Nanobody designs against a Planococcaceae Toprim domain-containing protein

The binder, a nanobody, covered a helical face of a Toprim domain-containing protein from Planococcaceae, along with a neighbouring strand and loops. This surface mixed arginines and aspartates with small alanines, valines and a phenylalanine.

Target sequence: MHAVLVVEGKTDARAVRRVVHSNVAILQTYGTMSEYDIEQLLEPYESEPLFTMFDRDRTGDRLRAQCDALFFEAVHLVPPEPNVEVAETPPDVLRLIVAPYYALRKKDWL

Starting binder: EVQLVESGGGVVQPGGSLRLSCVASRIDFSSNIMAWYRQTPGNQRDWLATILVDGDAFYADSVKGRFTVSRDNAKNTVYLQMNSLRPEDTALYYCRDSSYNYWGQGTLVTVSS

Computed backbone of the complex, before any changes:
């Protein structure tokens, strides 16, 4: 397993699955979760590189802040403007966000 | 190239105060969450505070009540006001644009008599 990528929901997971390595574990928060719930979700993966990709909005910002509080160096990947929702961000944009991170990217499209 | 530049570090006595600044260039960070971290030699970086776009802020327990993060979006600047400083606050302080995962080079804070 290369890394963990946390997203809000099922449509986000479907979108990012297309652009990350097959060994990346994609986990869903199902919208906003308590700190306890996020901690329990991620406990099995505490030694793995942690990435997030949440929407560019207030809910996503709060989830990122919660992950900051629970994990030292979680890497947040945010849809660049004008994109707001991860699920509606074009795949080629998602690939560009992921490309700098060896633990996430598909090796052969560099 | 995006750059984050921290400043305001220095030497201060225990119980003193210091205000750090972090100025961003080549991005408009007004739509990004920003964070402060610190690091001592041989250790991982410790998260201290995160500030949301609208100014809501979250703090590590170790600094809650002593440190205040704020932002001035017009100046592309985030601040860390540090009060009641202790020797254990001695560290290299980094700002981070958490929305795009950019880090500054750090500014050194030394708390000693």
């Amino acid at each position: 397993m290369h890394a963990v990528l946390v997203v809000e929901g099922k449509t986000d997971a479907r979108a990012v699955r297309r652009v990350v390595h097959s060994n990346v574990a994609i986990l869903q928060t199902y919208g906003t979760m308590s700190e306890y719930d996020i901690e329990q979700l991620l406990e099995p993966y505490e030694s793995e590189p942690l990435f997030t990709m949440f929407d560019r909005d207030r809910t996503g910002d709060r989830l990122r802040a919660q992950c900051d509080a629970l994990f030292f160096e979680a890497v947040h990947l945010v849809p660049p403007e004008p994109n707001v929702e991860v699920a509606e961000t074009p795949p080629d944009v998602l690939r560009l966000i992921v490309a700098p991170y060896y633990a996430l990217r598909k090796k052969d499209w560099l | 190239e995006v750059q984050l530049v921290e400043s305001g570090g220095g030497v201060v006595q225990p119980g003193g105060s210091l205000r750090l600044s972090c100025v961003a260039s080549r991005i408009d960070f007004s739509s990004n969450i920003m964070a402060w971290y610190r690091q001592t030699p041989g250790n991982q970086r410790d998260w201290l505070a995160t500030i949301l776009v609208d100014g809501d802020a979250f703090y590590a327990d170790s600094v809650k009540g002593r440190f205040t993060v704020s932002r001035d979006n017009a100046k592309n600047t985030v601040y860390l006001q540090m009060n009641s400083l202790r020797p254990e606050d001695t560290a290299l302080y980094y700002c981070r644009d958490s929305s795009y995962n950019y880090w500054g080079q750090g500014t050194l804070v030394t708390v000693s008599s």

All structures were computed, and each change in binding reflects a model's prediction of the interface, not a measurement. Residues are numbered sequentially along each chain, without an antibody numbering scheme. Each design added binder edits to the parent, the best design up to that point, and was compared with it.

Design 1 tested Thr50Pro, Leu52Met and Ser98Ala on the target: a probable impairment. In the parent's CDR2, Thr50 had touched target Ala65 and hydrogen-bonded to Asp68, while Leu52 lay against Asp61. Ser98 in CDR3 had only grazed the target. The variant could not be placed reliably. Proline cannot make that hydrogen bond and may strain a strand, but the edits were not separated.

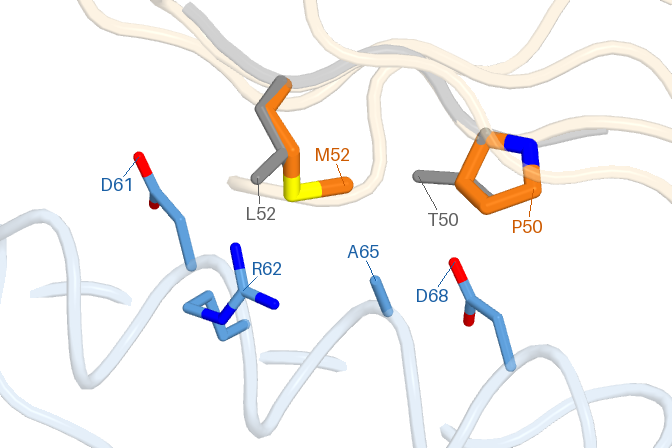
Leu52Met and Thr50Pro laid onto the parent's pose near target Asp61, Arg62, Ala65 and Asp68, with old side chains gray, new ones orange and target residues blue. The close-ups each come from a single predicted structure, whose polar contacts are dashed; a bond that most other predictions lack is treated as absent in the text.

Carrying Asp54Asn, Phe58Tyr and Ser98Leu, design 2 formed a predicted interaction weaker than the parent's. Asp54 in CDR2 had made a salt bridge with target Arg58, and Phe58 had rested on Arg62 and Ala65. No dependable pose emerged. Losing the negative charge was a plausible cause, though the added hydroxyl at 58 or the bulk at 98 could have contributed.

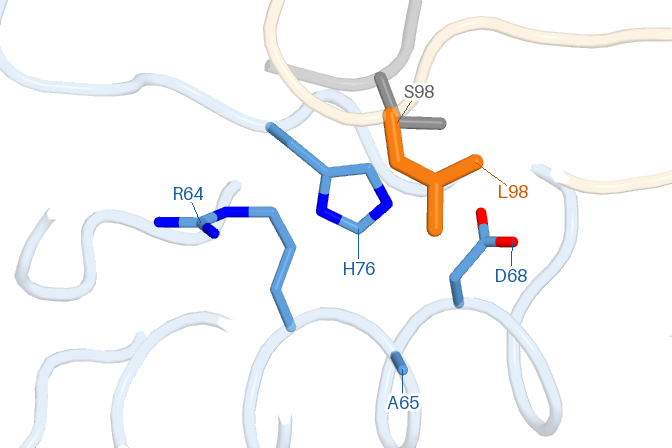
Ser98Leu beside target Arg64, Ala65, Asp68 and His76.

For design 3, Asp54Thr alone, predicted affinity declined from the parent. Threonine is short and neutral, so it cannot form aspartate's salt bridge with target Arg58. The binding mode became uncertain, suggesting that this charge pair helped hold CDR2 in place.

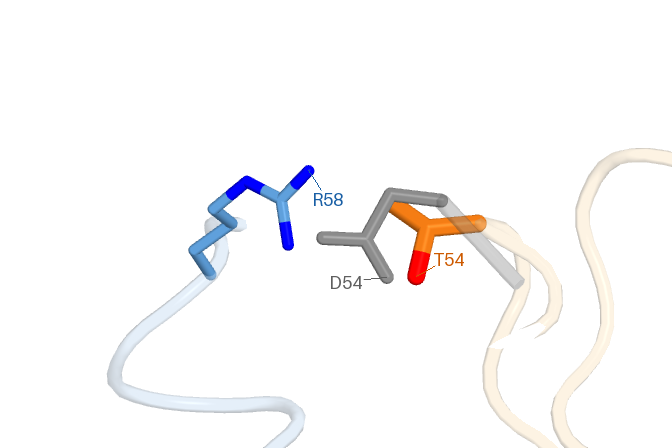
Asp54Thr beside target Arg58.

In design 4, Asp54Gln weakened modelled binding to the target. Glutamine offers more reach and can accept hydrogen bonds, yet it too left the pose unresolved. Asparagine, threonine and glutamine all lack a negative charge, which was probably what target Arg58 needed from this position.

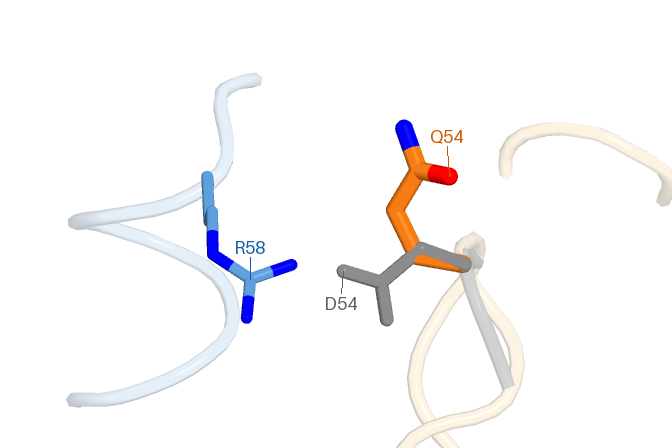
Asp54Gln laid onto the parent's pose near target Arg58.

Grafting Arg96Glu and Tyr100Ile onto the parent in design 5 loosened its predicted grip. In CDR3, Arg96 had formed a salt bridge with target Asp68 and a hydrogen bond to the Ala74 backbone, and Tyr100 had hydrogen-bonded to Arg56. The model found no convincing arrangement. Glutamate would face a like charge and isoleucine has no hydroxyl, so either edit could have hurt.

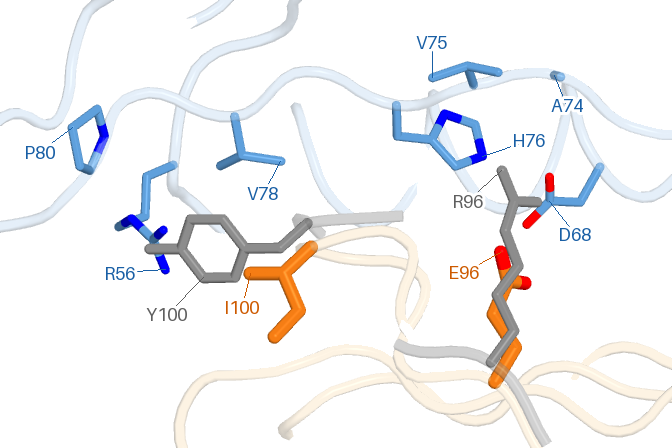
Arg96Glu and Tyr100Ile among target Arg56, Asp68, Ala74 and Val78.

Design 6 combined Thr50His, Arg96Ser and Ser98His, a probable setback for binding. All of these binder positions had lain near target Asp68, with Thr50 and Arg96 bonded to it. No firm pose remained. Serine lacks arginine's reach and charge, and the histidine rings may have crowded the helix.

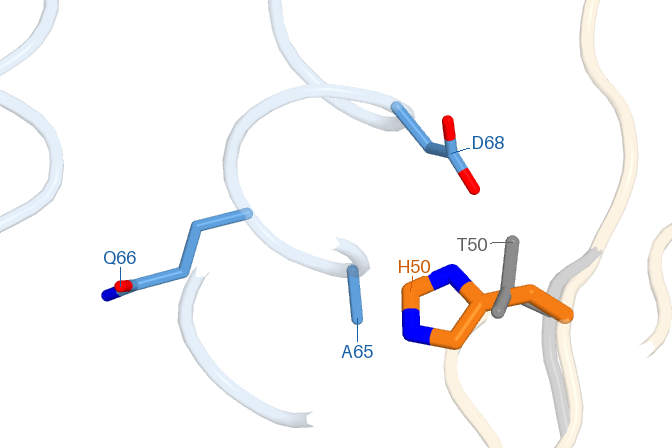
Thr50His laid onto the parent's pose near target Ala65, Gln66 and Asp68.

With Asp54Thr, Ser98Tyr and Ser99Asp, design 7 was expected to bind more weakly than the parent. The serines had made only glancing contact, Ser99 along target His76 to Val78, and the variant's placement was uncertain. Asp54Thr had already hurt on its own, so the result showed only that the CDR3 edits did not rescue it.

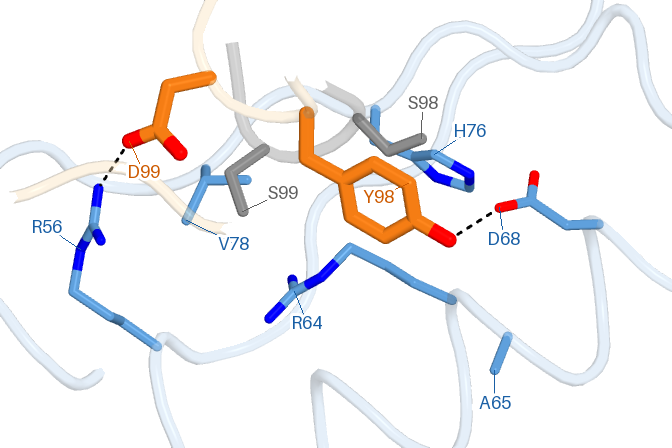
Ser98Tyr and Ser99Asp near target Arg64, Asp68, His76 and Val78.

For design 8, with Asp54Gln, Tyr100Asn and Asn101Ser, computed affinity fell below the parent's. The salt bridge to target Arg58 was again impossible, and shorter side chains replaced Tyr100, which had reached Arg56, and Asn101, which had touched Val75. No trustworthy pose was found, but Asp54Gln alone could account for that.

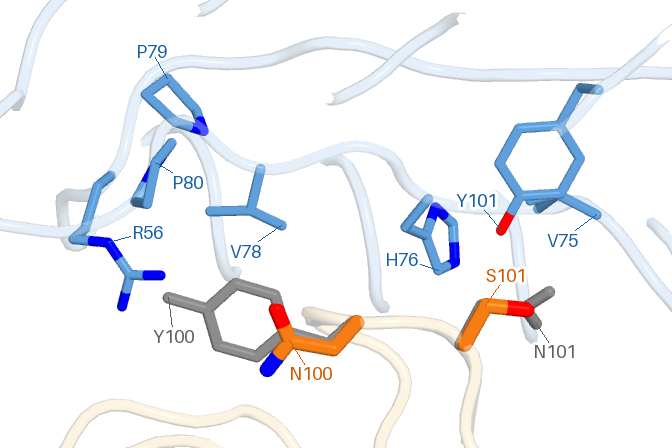
Asn101Ser and Tyr100Asn laid onto the parent's pose near target Arg56, Val75, His76 and Val78.

In design 9, Leu52Phe and Ser98Val greatly strengthened predicted binding, and this became the parent. Leu52 had touched target Asp61, whereas the phenylalanine spread across Asp61, Arg62 and Ala65. Ser98 had skimmed Asp68 and His76, whereas valine settled against both and against Arg64. Charged side chains have nonpolar stems, and covering these with hydrophobic groups probably helped, though neither edit was tried alone.

Other contacts shifted too. The binder's Tyr37 gained a hydrogen bond to the target's Asp68 backbone, Arg96 packed against Asp68, and Trp103 met Phe72. Meanwhile, binder Ser31 lost its hydrogen bond to Glu81, Trp47 left Asp68, and Thr50 left Ala65.

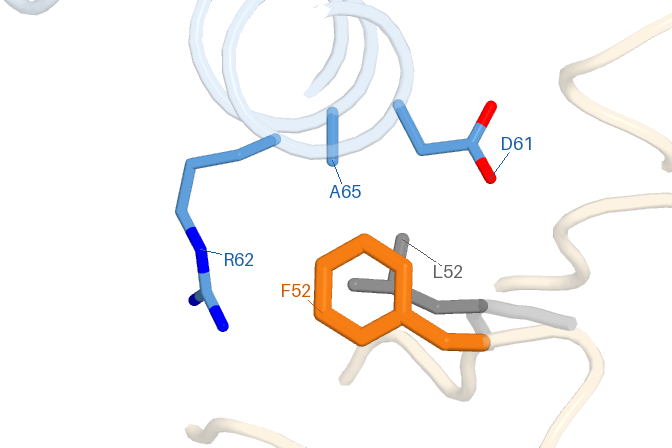
Leu52Phe beside target Asp61, Arg62 and Ala65.

Adding Ile33Leu in design 10 improved the modelled grip, and the edit was carried forward. In the parent, this CDR1 isoleucine had rested on target Asp61 only. Leucine also reached Arg64 and Ala65, although binder Trp103 lost contact with Phe72. Leucine is the same size but branches farther from the backbone, which apparently suited this stretch of helix.

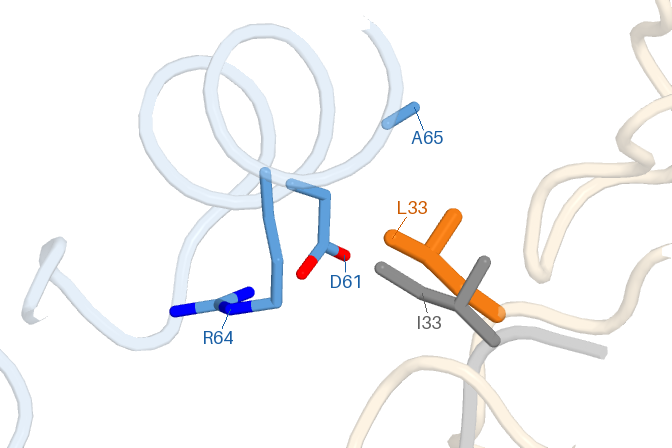
Ile33Leu beside target Asp61, Arg64 and Ala65.

Design 11 tested Val98Thr on the target: probably a severe impairment. Valine had nestled among target Arg64, Asp68 and His76, and swapping one of its methyls for a hydroxyl left no reliable pose. The site seemed to reward nonpolar contact despite its polar surroundings. However, the starting binder had docked with serine here, so the contacts did not fully explain the size of the drop.

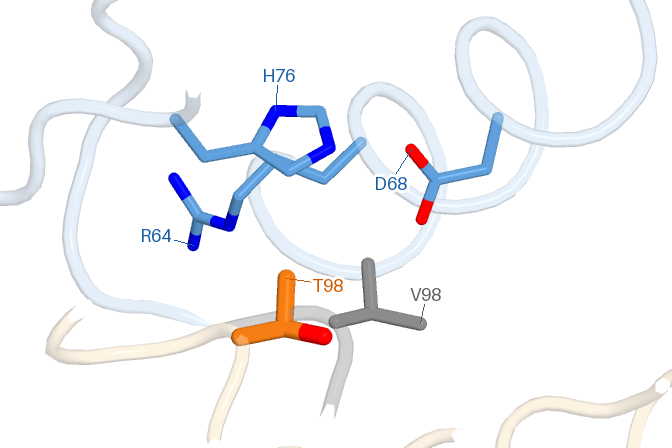
Val98Thr beside target Arg64, Asp68 and His76.

Carrying Val53Thr, design 12 formed a predicted interaction that roughly matched the parent's, and the parent was kept. Val53 in CDR2 had only brushed target Asp61, and threonine made no consistent contact. The same chemical swap as in design 11 mattered little here, presumably because this position lay at the rim of the interface.

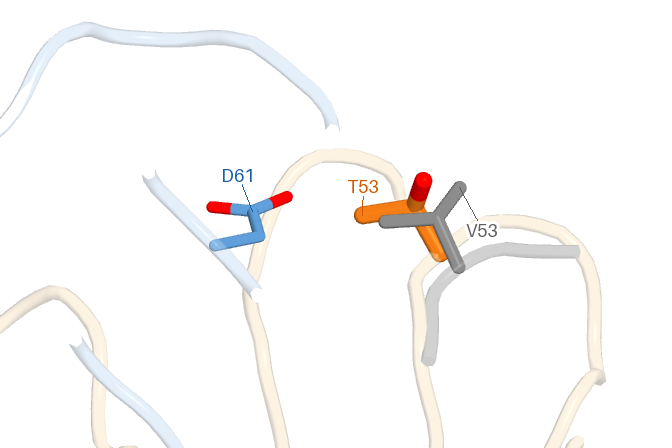
Val53Thr beside target Asp61.

For design 13, with Leu33Ile, Asp56Asn and Val98Gln, predicted affinity dropped far below the parent's. It undid the leucine gain, neutralized another binder aspartate paired with target Arg58, and put a long polar side chain where valine had fitted. The pose became uncertain. Isoleucine had been tolerated earlier, so the other edits were likelier causes of that.

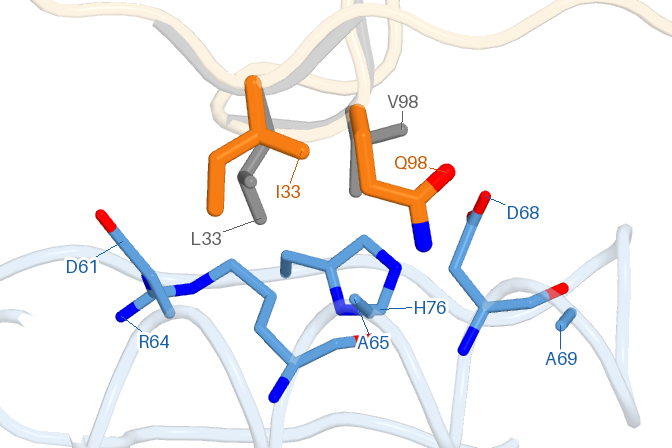
Val98Gln and Leu33Ile laid onto the parent's pose near target Asp61, Arg64, Asp68 and His76.

In design 14, Leu33Asn, Asp54Gln and Val98Tyr sharply weakened computed binding. A polar amide replaced the leucine on target Asp61, Arg64 and Ala65, a large ring replaced the compact valine, and Asp54's charge was removed. No credible complex resulted. Only Asp54Gln had been shown to hurt on its own.

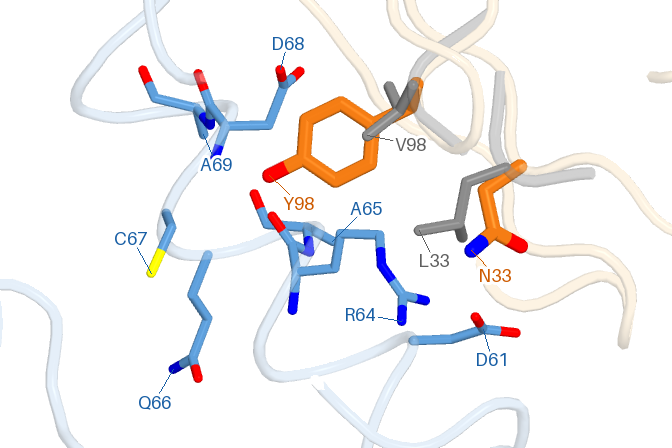
Val98Tyr and Leu33Asn laid onto the parent's pose near target Asp61, Arg64, Ala65 and Asp68.

Grafting Leu33His, Ala35Lys and Asn101Tyr onto the parent in design 15 greatly loosened its expected grip. Ala35 in CDR1 had barely reached target Asp68, while Asn101 by now lay against Val75 and His76 and hydrogen-bonded to the His76 backbone. The binder had no settled placement. Lysine might have paired with Asp68 but perhaps lacked room, and the new rings could have disturbed the contacts at 33 and 101.

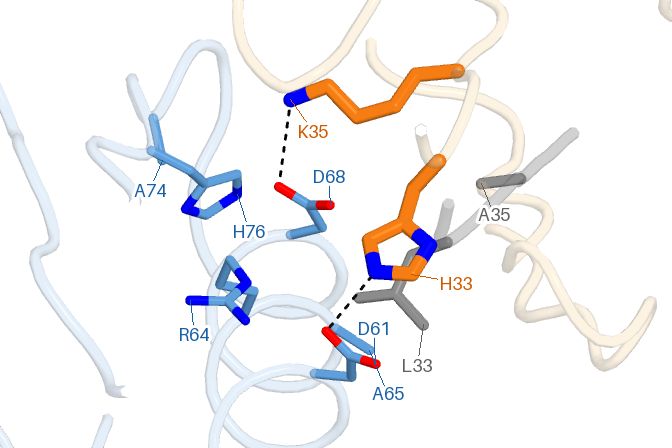
Leu33His and Ala35Lys near target Asp61, Arg64, Ala65 and Asp68.

Design 16 combined Val53Thr, Ser99Asn and Tyr100Arg, a probable improvement in binding, and became the parent. Ser99 had only skirted target Arg64, His76 and Val78, whereas the longer asparagine packed against Val78. Binder Trp103 also regained Phe72. Tyr100 had by then merely grazed Val78, and neither Arg100 nor Thr53 held a lasting contact. Since Val53Thr alone had been neutral, the gain probably came from CDR3, though its edits were not separated.

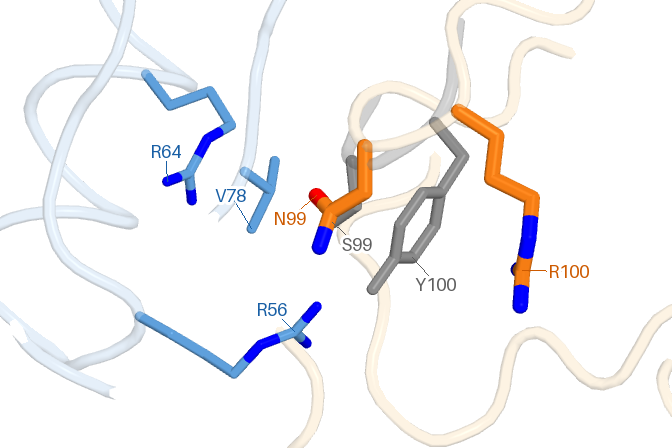
Ser99Asn and Tyr100Arg near target Arg56, Arg64 and Val78.

With Leu33Phe and Phe52Tyr, design 17 was predicted to bind far more weakly than the parent. Leu33 had covered target Asp61, Arg64 and Ala65, and Phe52 now lay on Arg58, Asp61 and Arg62. Both edits enlarged side chains already in contact with the helix, and the variant could not be docked with any certainty. Crowding was a plausible cause, from either edit or both.

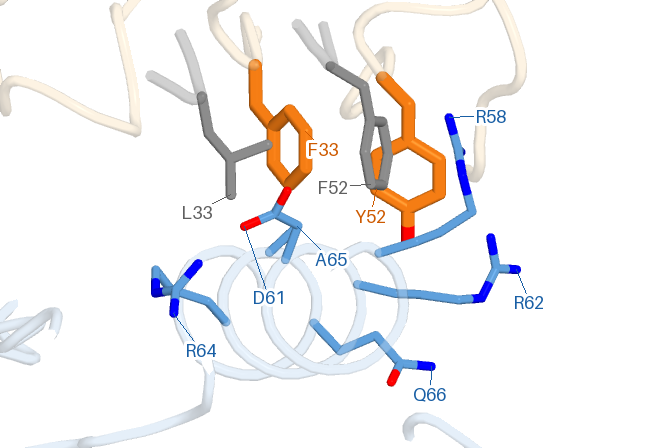
Phe52Tyr and Leu33Phe near target Arg58, Asp61, Arg62, Arg64 and Ala65.

For design 18, with Ala35Lys and Arg96Tyr, modelled affinity declined steeply from the parent. Arg96 had packed against target Asp68, paired with its charge and hydrogen-bonded to the Ala74 backbone. No dependable pose remained. Tyrosine cannot form that salt bridge, and a nearby lysine apparently did not make up for it.

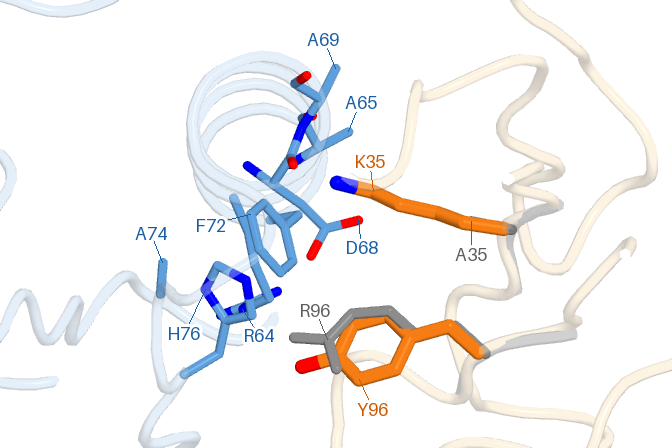
Arg96Tyr and Ala35Lys laid onto the parent's pose near target Asp68, Phe72, Ala74 and His76.

Design 16 was the best overall, with a confidently modelled interface and far stronger predicted binding than the start. It carried Ile33Leu, Leu52Phe, Val53Thr, Ser98Val, Ser99Asn and Tyr100Arg.

Final binder: EVQLVESGGGVVQPGGSLRLSCVASRIDFSSNLMAWYRQTPGNQRDWLATIFTDGDAFYADSVKGRFTVSRDNAKNTVYLQMNSLRPEDTALYYCRDVNRNYWGQGTLVTVSS

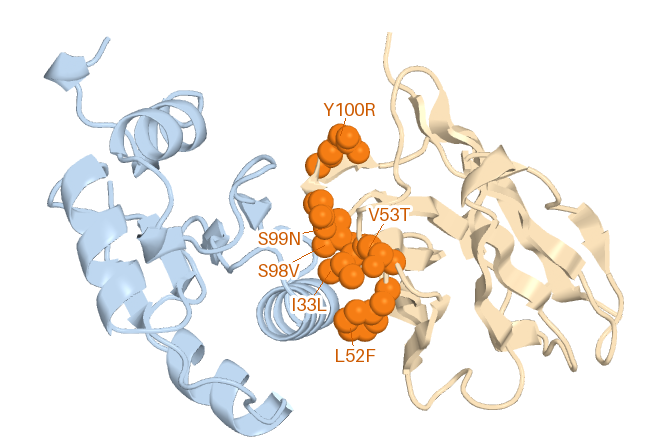
The whole final complex, with the target pale blue, the binder pale orange and side chains that differ from the start as orange spheres.

The predictions favored a binder that laid well-fitted hydrophobic side chains along the target helix and met its charges with opposite ones. Binder Leu33, Phe52, Val98 and Phe58 covered the helix from target Arg58 to Asp68. Binder Asp54 and Asp56 paired with target Arg58, while Arg96 and Tyr37 held Asp68. Beyond the helix, binder Asn99 and Asn101 lay along target Val75, His76 and Val78, and framework Arg45 and Trp103 met Phe72.

Single edits gave the firmest guidance, favoring a negative charge at binder position 54, leucine over isoleucine at 33, and valine over threonine at 98, with latitude at 53. Combined edits argued more tentatively against replacing Arg96, putting lysine at 35, or placing bulky rings at 33 or 98.